Engineer: What is the target, and where does the binder sit?

Analyst: It is a Myxococcota protein containing a co-chaperone DjlA N-terminal domain. The binder, an antibody Fv, is modelled on a mostly helical site with a hydrophobic patch, a loop and several charged residues. Structures and effects alike come from computer prediction, with nothing measured in a lab.

Engineer: Numbering runs sequentially along each chain, without an antibody scheme.

The target is: MADSQFLTVIRIWAAMAWADGVLAEAEASALRRLISGAQLDEAEAEKARSFLESRTELGDDGLAEMSPDAKQGIYKAACRMAALDREVAQSERTMLVKLRDALGLSLDSAREIEAGVPGVTVS

The starting design is: VH: QVQLVQSGAEVKKPGSSVKVSCKASGYILDDDGIHWVRQAPGQGLEWMGEILPVVHFTDYNQRFKGRVTITADESTSTAYMELSSLRSEDTAVYYCARLINKEEFEDSIWGQGTLVTVSS VL: DIVMTQTPLSLSVTPGQPASISCRSSQSLLASDGNNRLHWYLQKPGQSPQLLIYEASNRASGVPDRFSGSGSGTDFTLKISRVEAEDVGVYYCMQSYKRPATFGQGTKLEIK

Backbone model:
């Protein structure tokens, strides 16, 4: 098994945090809390920590295996990450669209999730 | 201040189930793992499992897999642990906890514990 | 599972004297980032556990400097330079290197 579901979530959040090529301290702190709280095996933790050191790409590895509830949760979490600085940058909006499509979320579902996150406006 | 407040003590018969709640106050229960740890009378601590509430991902100690179910409700900032097919050796204090937060709070936060007594 | 072994299981200490608790793991807890995934908790009588030391040697918020941790790999030590009355309780080491997280058996500290 390549990556656990925990590691997949962390990779997606890291990709959102790196969307404009800069990892802000608020986003770095949120990622560190997630990594610490998940109590990953050391091999996974090492990979997760590398996401803080360099730009992480949004891939689609592991997304197809996720439940509908997990896909919705991941998108909601990505919206929250993008909104940490009160305003969502254009690069983050672009990444959220890519993530929505990769998860297979309908526009209606995505908009419903976005409405539940303060400060998020995607398009 | 940040707290984890658990539901009250329970007395259960063998073969039944118990569901313990753990409500977070002072912060949003969404991006930190919540762990469940139990302590039988006069015994040490035993990790049962965790949930990452934002995505409802769970991982369980293999010893408990099949009997333990951990869930969360983000809207009420509450996590739950349900243990089924109870036996007398499940008599313990059950804790919810944030075990380690290295970066932001260099601290752990534990609920007050919930005594579950399993007896005929 | 990683087995955590604490010694001694019980300590009786005169106030003001030092105390030392050992924790050994069945495999190395040293991570690739150079930090050990070993933590110490104190459970005071009638209370929930509280974190004392994280990653072998770092004091948690609010922990007095008379508490110190050391060690690496498989052997770790918690020291209290001068034991005080409020230090009474059971001390546990815990590893977060590999799931499931596991605890030592505990060391009960009492005041003479």
């Amino acid at each position: 098994m390549a990556d656990s579901q925990f590691l997949t979530v962390i990779r997606i959040w890291a990709a959102m945090a790196w969307a404009d090529g800069v990892l802000a301290e608020a986003e770095a702190s949120a990622l560190r809390r997630l990594i610490s709280g998940a109590q990953l095996d050391e091999a996974e933790a090492e990979k997760a920590r590398s996401f803080l050191e360099s730009r992480t790409e949004l891939g689609d590895d592991g997304l197809a295996e996720m439940s509908p509830d997990a896909k919705q949760g991941i998108y909601k979490a990505a919206c929250r990450m993008a909104a940490l600085d009160r305003e969502v940058a254009q690069s983050e909006r672009t990444m959220l669209v890519k993530l929505r499509d990769a998860l297979g979320l309908s526009l209606d579902s995505a908009r419903e999730i976005e409405a539940g996150v303060p400060g998020v406006t995607v398009s | 201040q940040v707290q984890l407040v658990q539901s009250g003590a329970e007395v259960k018969k063998p073969g039944s189930s118990v569901k313990v709640s753990c409500k977070a106050s002072g912060y949003i229960l969404d991006d930190d793992g919540i762990h469940w740890v139990r302590q039988a009378p006069g015994q040490g601590l035993e990790w049962m499992g965790e949930i990452l509430p934002v995505v409802h991902f769970t991982d369980y100690n293999q010893r408990f897999k099949g009997r333990v179910t951990i869930t969360a409700d983000e809207s009420t900032s509450t996590a739950y642990m349900e243990l089924s097919s109870l036996r007398s050796e499940d008599t313990a204090v059950y804790y919810c906890a944030r075990l380690i937060n290295k970066e932001e709070f260099e601290d752990s936060i534990w609920g007050q514990g919930t005594l579950v007594t399993v007896s005929s | 599972d990683i087995v955590m072994t604490q010694t001694p299981l019980s300590l009786s200490v005169t106030p003001g004297q030092p105390a030392s608790i050992s924790c050994r793991s069945s495999q190395s807890l040293l991570a690739s980032d150079g930090n050990n995934r070993l933590h110490w908790y104190l459970q005071k009588p009638g209370q929930s556990p509280q974190l004392l030391i994280y990653e072998a040697s770092n004091r948690a918020s609010g922990v007095p400097d008379r508490f110190s941790g050391s060690g690496s790999g498989t052997d770790f030590t918690l020291k209290i330079s001068r034991v005080e009355a409020e230090d009474v309780g059971v001390y546990y080491c815990m590893q977060s290197y590999k799931r499931p997280a596991t605890f030592g058996q505990g060391t009960k500290l009492e005041i003479k």

What does light-chain S to K at position 32 do?

Analyst: The serine hydrogen-bonds to target E46 and R49. The mutation is predicted to be neutral, so the start remains the working design, the best so far, against which each mutant is compared. Lysine only rests against E46, suggesting those bonds are dispensable.

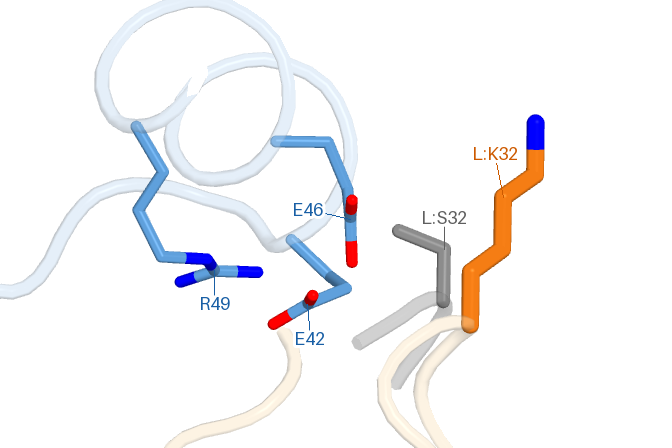
Light-chain S to K at position 32, old side chain gray and new orange, with target E42, E46 and R49 in blue. Each close-up shows one of several predicted models, with close polar atoms joined by dashes; the discussion ignores those that don't recur across predictions.

Engineer: And heavy-chain L to E at position 52?

Analyst: The leucine lies against target L34. This mutant is predicted to be deleterious and is set aside. It cannot be placed reliably on the target, perhaps because burying a charge among hydrophobic residues is costly.

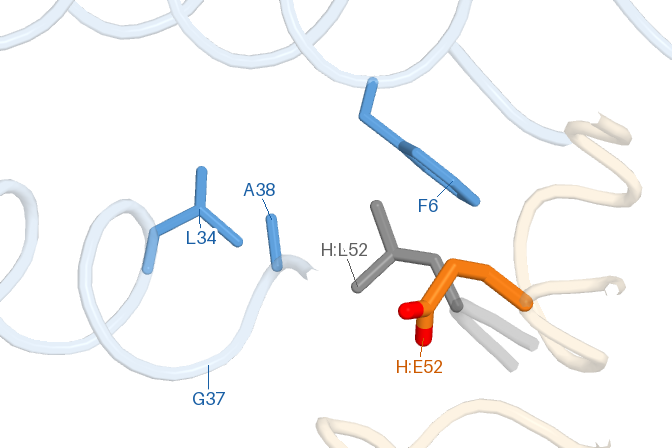
Heavy-chain L to E at position 52, with target F6, L34, G37 and A38.

Engineer: What about heavy-chain E to D at position 103, with light-chain Y to K at position 97 and R to N at position 99?

Analyst: Heavy-chain E103 forms a salt bridge with target R32. Light-chain Y97 shares a backbone hydrogen bond with target E42, while light-chain R99 bonds to target Q39, D41 and E44. The combination is predicted to be deleterious and is dropped. Its placement is uncertain; weakened salt bridges could be responsible, but no mutation can be singled out.

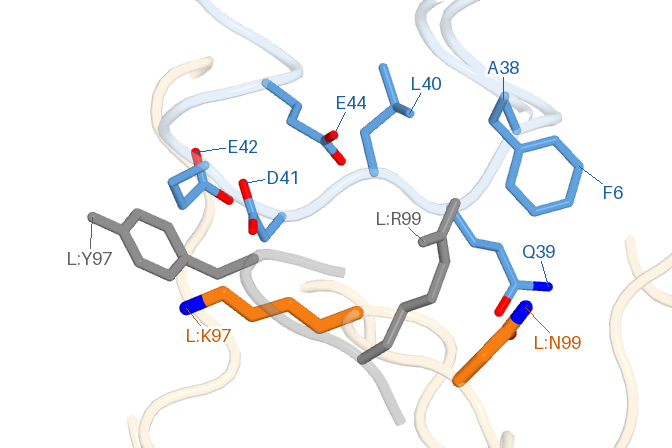
Light-chain R to N at position 99 and Y to K at position 97, with target Q39, D41, E42 and E44.

Engineer: How does light-chain R to K at position 37 fare?

Analyst: The arginine pairs with target E42 but sits near the similarly positive target R49. The swap is predicted to be strongly beneficial and enters the working design. Lysine loses the salt bridge and stays near R49, while new hydrogen bonds join light-chain S32 to target E42 and the heavy-chain I100 backbone to target Q39. The smaller side chain may let its neighbours settle better.

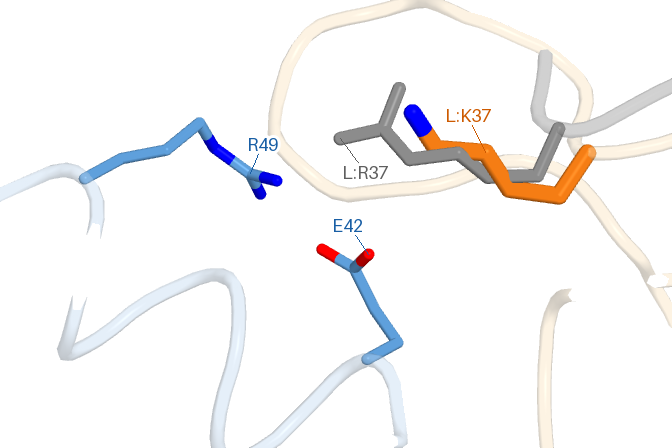
Light-chain R to K at position 37, with target E42 and R49.

Engineer: Take heavy-chain F to M at position 57, with light-chain S to Y at position 32 and Y to N at position 97.

Analyst: On the target, the phenylalanine covers Q5, F6, V9 and A70, the serine meets E42, E46 and R49, and the tyrosine touches E42. The mutant is predicted to be strongly deleterious and is discarded. No dependable arrangement emerges, so contacts cannot explain the loss.

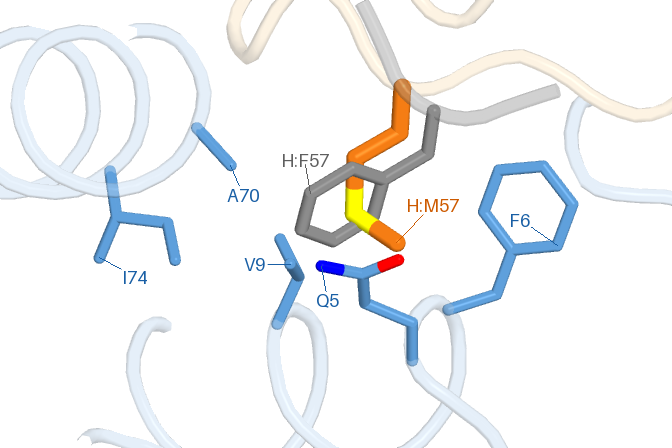
Heavy-chain F to M at position 57, with target Q5, F6, V9, A70 and I74.

Engineer: And heavy-chain F to N at position 57, with light-chain A to S at position 31?

Analyst: The phenylalanine covers that same patch, and the alanine touches target E42. This pair is predicted to be strongly deleterious, leaving the working design unchanged. Asparagine hydrogen-bonds to target Q5 but leaves A70, and serine bonds to target E42. The new bonds may not repay the lost hydrophobic cover, though either mutation could contribute.

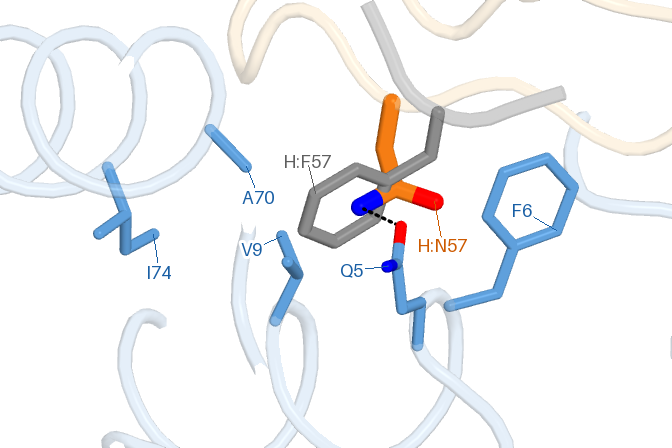
Heavy-chain F to N at position 57, with target Q5, F6, V9, A70 and I74.

Engineer: What of heavy-chain G to F at position 33 and F to I at position 57?

Analyst: The glycine just grazes target G37, and the phenylalanine sits on the patch around target F6. Together they are predicted to be strongly beneficial, and both mutations are kept. Heavy-chain F33 spans target F6, L34, G37 and A38, while heavy-chain I57 meets target Q5, F6, M66 and A70. The new ring plausibly fills empty space, but its contribution cannot be separated from isoleucine's.

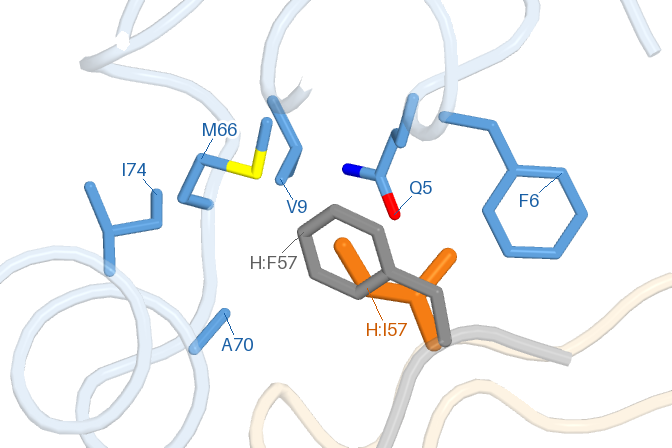
Heavy-chain F to I at position 57, with target Q5, F6, V9, M66, A70 and I74.

Engineer: Consider heavy-chain N to F at position 101 and K to S at position 102, with light-chain A to L at position 101.

Analyst: The old residues touch target R33, S36 and Q39, respectively. This mutant is predicted to be beneficial and becomes the working design. Phenylalanine and leucine both lie against Q39, which gains a hydrogen bond to the heavy-chain L99 backbone, while serine hardly reaches S36. A snugger enclosure of the glutamine may explain the joint gain.

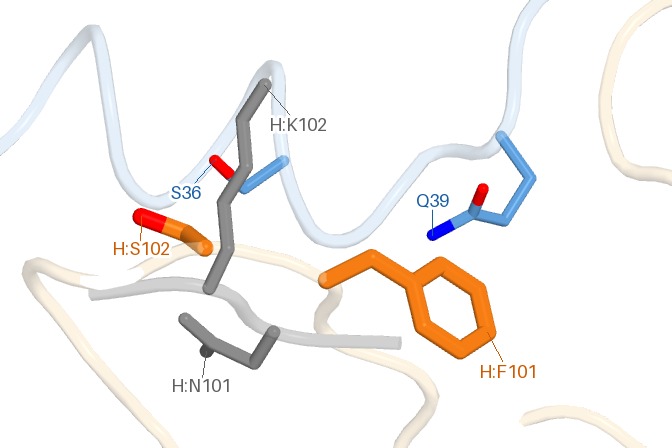
Heavy-chain N to F at position 101 and K to S at position 102, with target S36 and Q39 and the old binder overlaid on the new pose.

Engineer: What about heavy-chain V to L at position 55 and I to T at position 57?

Analyst: The valine nestles among target W13, A70, G73 and I74; the isoleucine meets target Q5, F6, M66 and A70. Predicted to be strongly deleterious, the pair is dropped. Leucine shifts away from W13 toward target Q5, F6 and V9, and threonine retains only F6. The hydrophobic patch is probably less well filled.

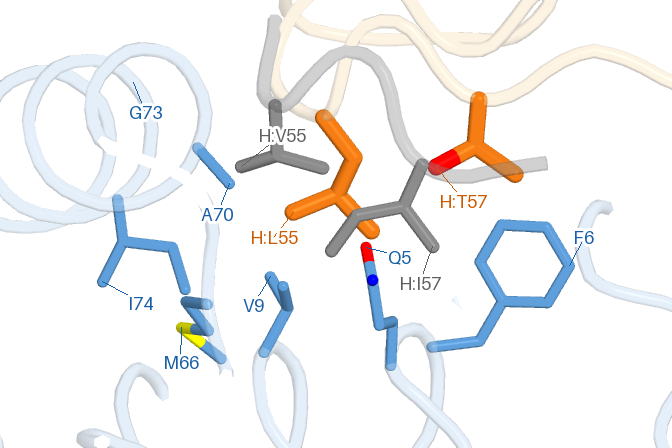
Heavy-chain V to L at position 55 and I to T at position 57, with target Q5, F6, V9, M66, A70, G73 and I74.

Engineer: And heavy-chain L to E at position 52 in this background?

Analyst: The leucine now touches target F6 and W13. Here the mutation is predicted to be strongly deleterious and is not kept. Again there is no trustworthy placement, consistent with a carboxylate being poorly suited to nonpolar surroundings.

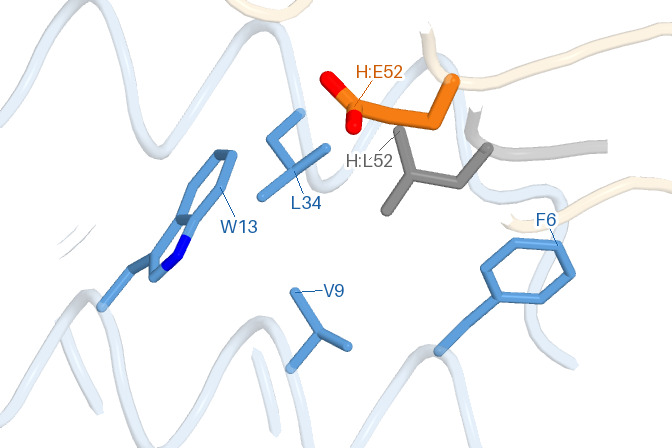
Heavy-chain L to E at position 52, with target F6, V9, W13 and L34.

Engineer: What does heavy-chain H to V at position 35 do?

Analyst: The histidine hydrogen-bonds to the target G37 backbone and leans on Q39. The change is predicted to be neutral, so histidine stays. Valine makes no consistent target contact, implying that those interactions add little overall.

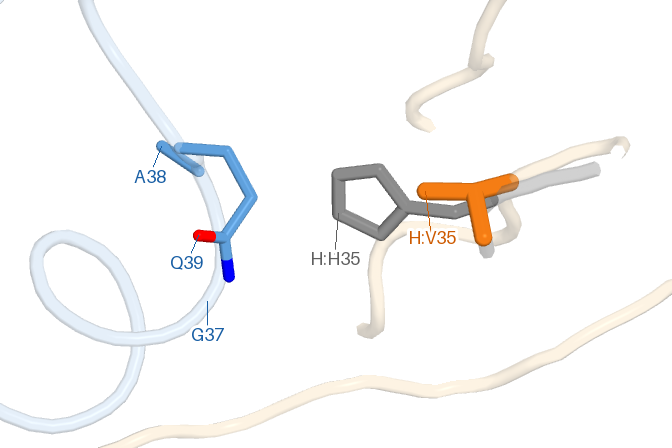
Heavy-chain H to V at position 35, with target G37, A38 and Q39.

Engineer: And heavy-chain H to K at position 56?

Analyst: This histidine rests on target D69. The mutant is predicted to be neutral and is not adopted. Lysine also touches D69 but forms no salt bridge, which may be why its charge brings no advantage.

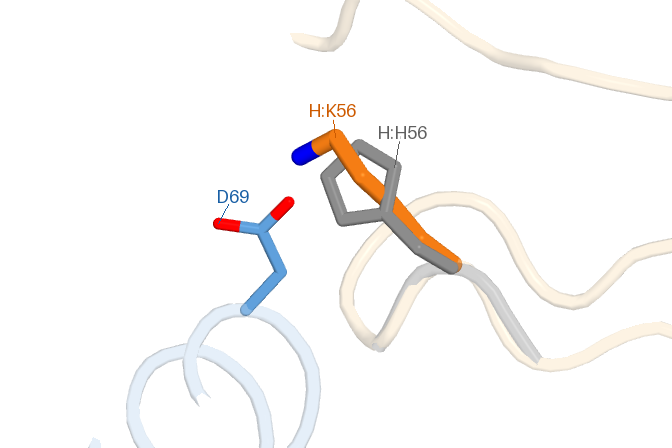
Heavy-chain H to K at position 56, with target D69.

Engineer: How about heavy-chain F to T at position 101?

Analyst: The ring lies against target Q39. Replacing it is predicted to be deleterious, so it remains. Threonine has no lasting contact, and the heavy-chain L99 backbone bond to Q39 disappears. This single mutation suggests that bulk here helps hold the glutamine in place.

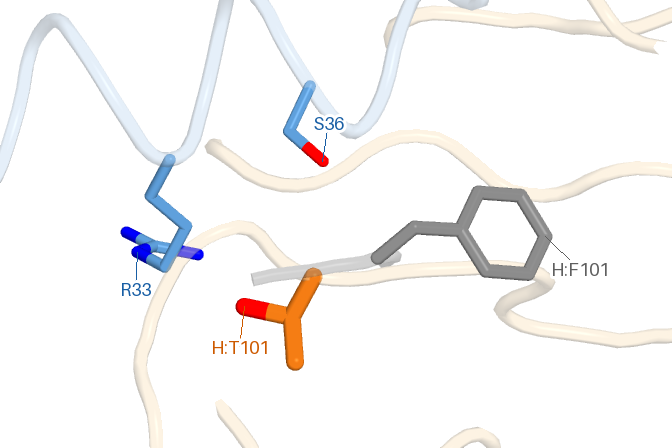
Heavy-chain F to T at position 101, with target R33 and S36 and the old binder overlaid on the new pose.

Engineer: Take heavy-chain V to I at position 55 and D to L at position 59.

Analyst: The valine contacts target W13, A70, G73 and I74, and the aspartate touches target F6. The pair is predicted to be strongly deleterious and is set aside. Leucine keeps F6, but isoleucine trades W13 and A70 for target V9, and heavy-chain L52 and V54 also lose W13. Extra bulk at position 55 may displace the loop, although neither mutant there isolates that effect.

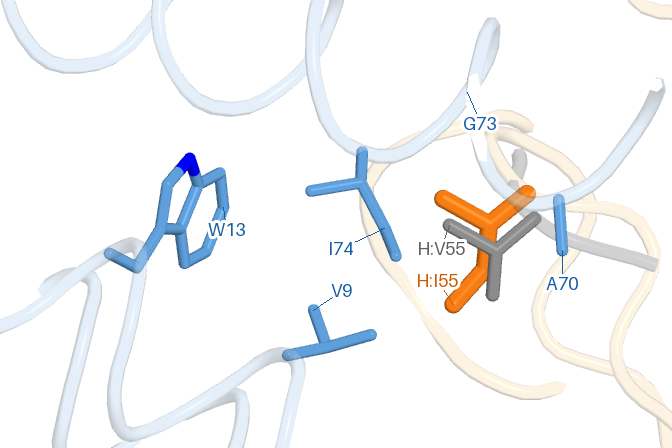
Heavy-chain V to I at position 55, with target V9, W13, A70, G73 and I74.

Engineer: What happens with light-chain D to N at position 33?

Analyst: The aspartate forms a salt bridge with target R49. Removing the charge is predicted to be neutral, and the working design stands. Asparagine still touches R49; perhaps the bridge barely repays the cost of shedding water.

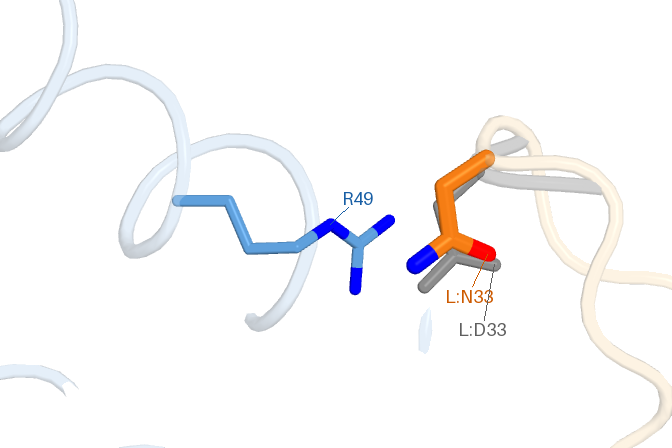
Light-chain D to N at position 33, with target R49.

Engineer: And light-chain S to K at position 32 in this background?

Analyst: The serine now hydrogen-bonds to target E42 and R49 and touches E46. Once more the mutation is predicted to be neutral, and serine stays. Lysine contacts only E46, so this polar spot seems tolerant of the swap.

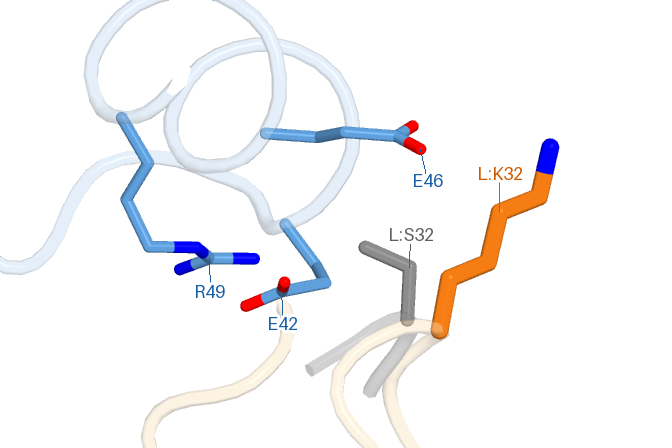
Light-chain S to K at position 32, with target E42, E46 and R49.

Engineer: Which design ranks highest overall?

Analyst: The working design carrying heavy-chain F33, I57, F101 and S102 with light-chain K37 and L101. Relative to the start, this set is predicted to be strongly beneficial, and the interface is modelled with confidence.

Its sequence is: VH: QVQLVQSGAEVKKPGSSVKVSCKASGYILDDDFIHWVRQAPGQGLEWMGEILPVVHITDYNQRFKGRVTITADESTSTAYMELSSLRSEDTAVYYCARLIFSEEFEDSIWGQGTLVTVSS VL: DIVMTQTPLSLSVTPGQPASISCRSSQSLLASDGNNKLHWYLQKPGQSPQLLIYEASNRASGVPDRFSGSGSGTDFTLKISRVEAEDVGVYYCMQSYKRPLTFGQGTKLEIK

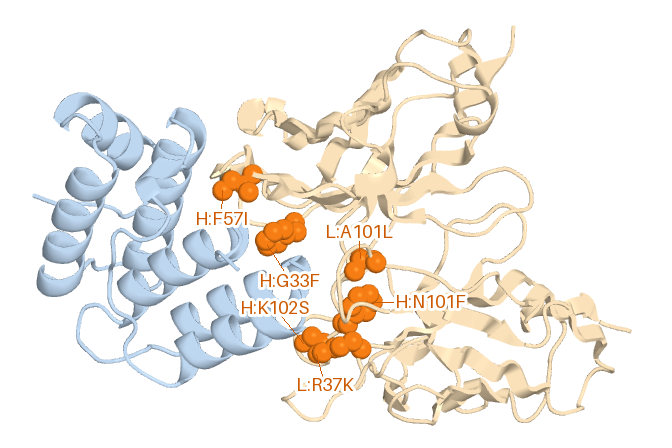
The whole final complex, target pale blue and binder pale orange, with side chains that differ from the start as orange spheres.

Engineer: So what does this target want from a binder?

Analyst: The predictions favor closely fitted hydrophobic cover around target F6, W13 and A70: an aromatic ring at heavy-chain 33, leucine at 52, compact valine at 55 and isoleucine at 57, though only 52 is varied alone. Around target Q39 they favor bulky heavy-chain F101, accompanied by light-chain L101. At light-chain 37, lysine is preferred to arginine.

Modelled salt bridges link heavy-chain acidic residues to target R32, R33, K76 and R80, and light-chain R99 to target D41 and E44. Individual polar contacts can matter little, however: heavy-chain 35 and 56 and light-chain 32 and 33 each tolerate a substitution. The predictions argue against glutamate at heavy-chain 52 and a small polar residue at heavy-chain 101 and, more tentatively, against enlarging heavy-chain 55 or making heavy-chain 57 polar.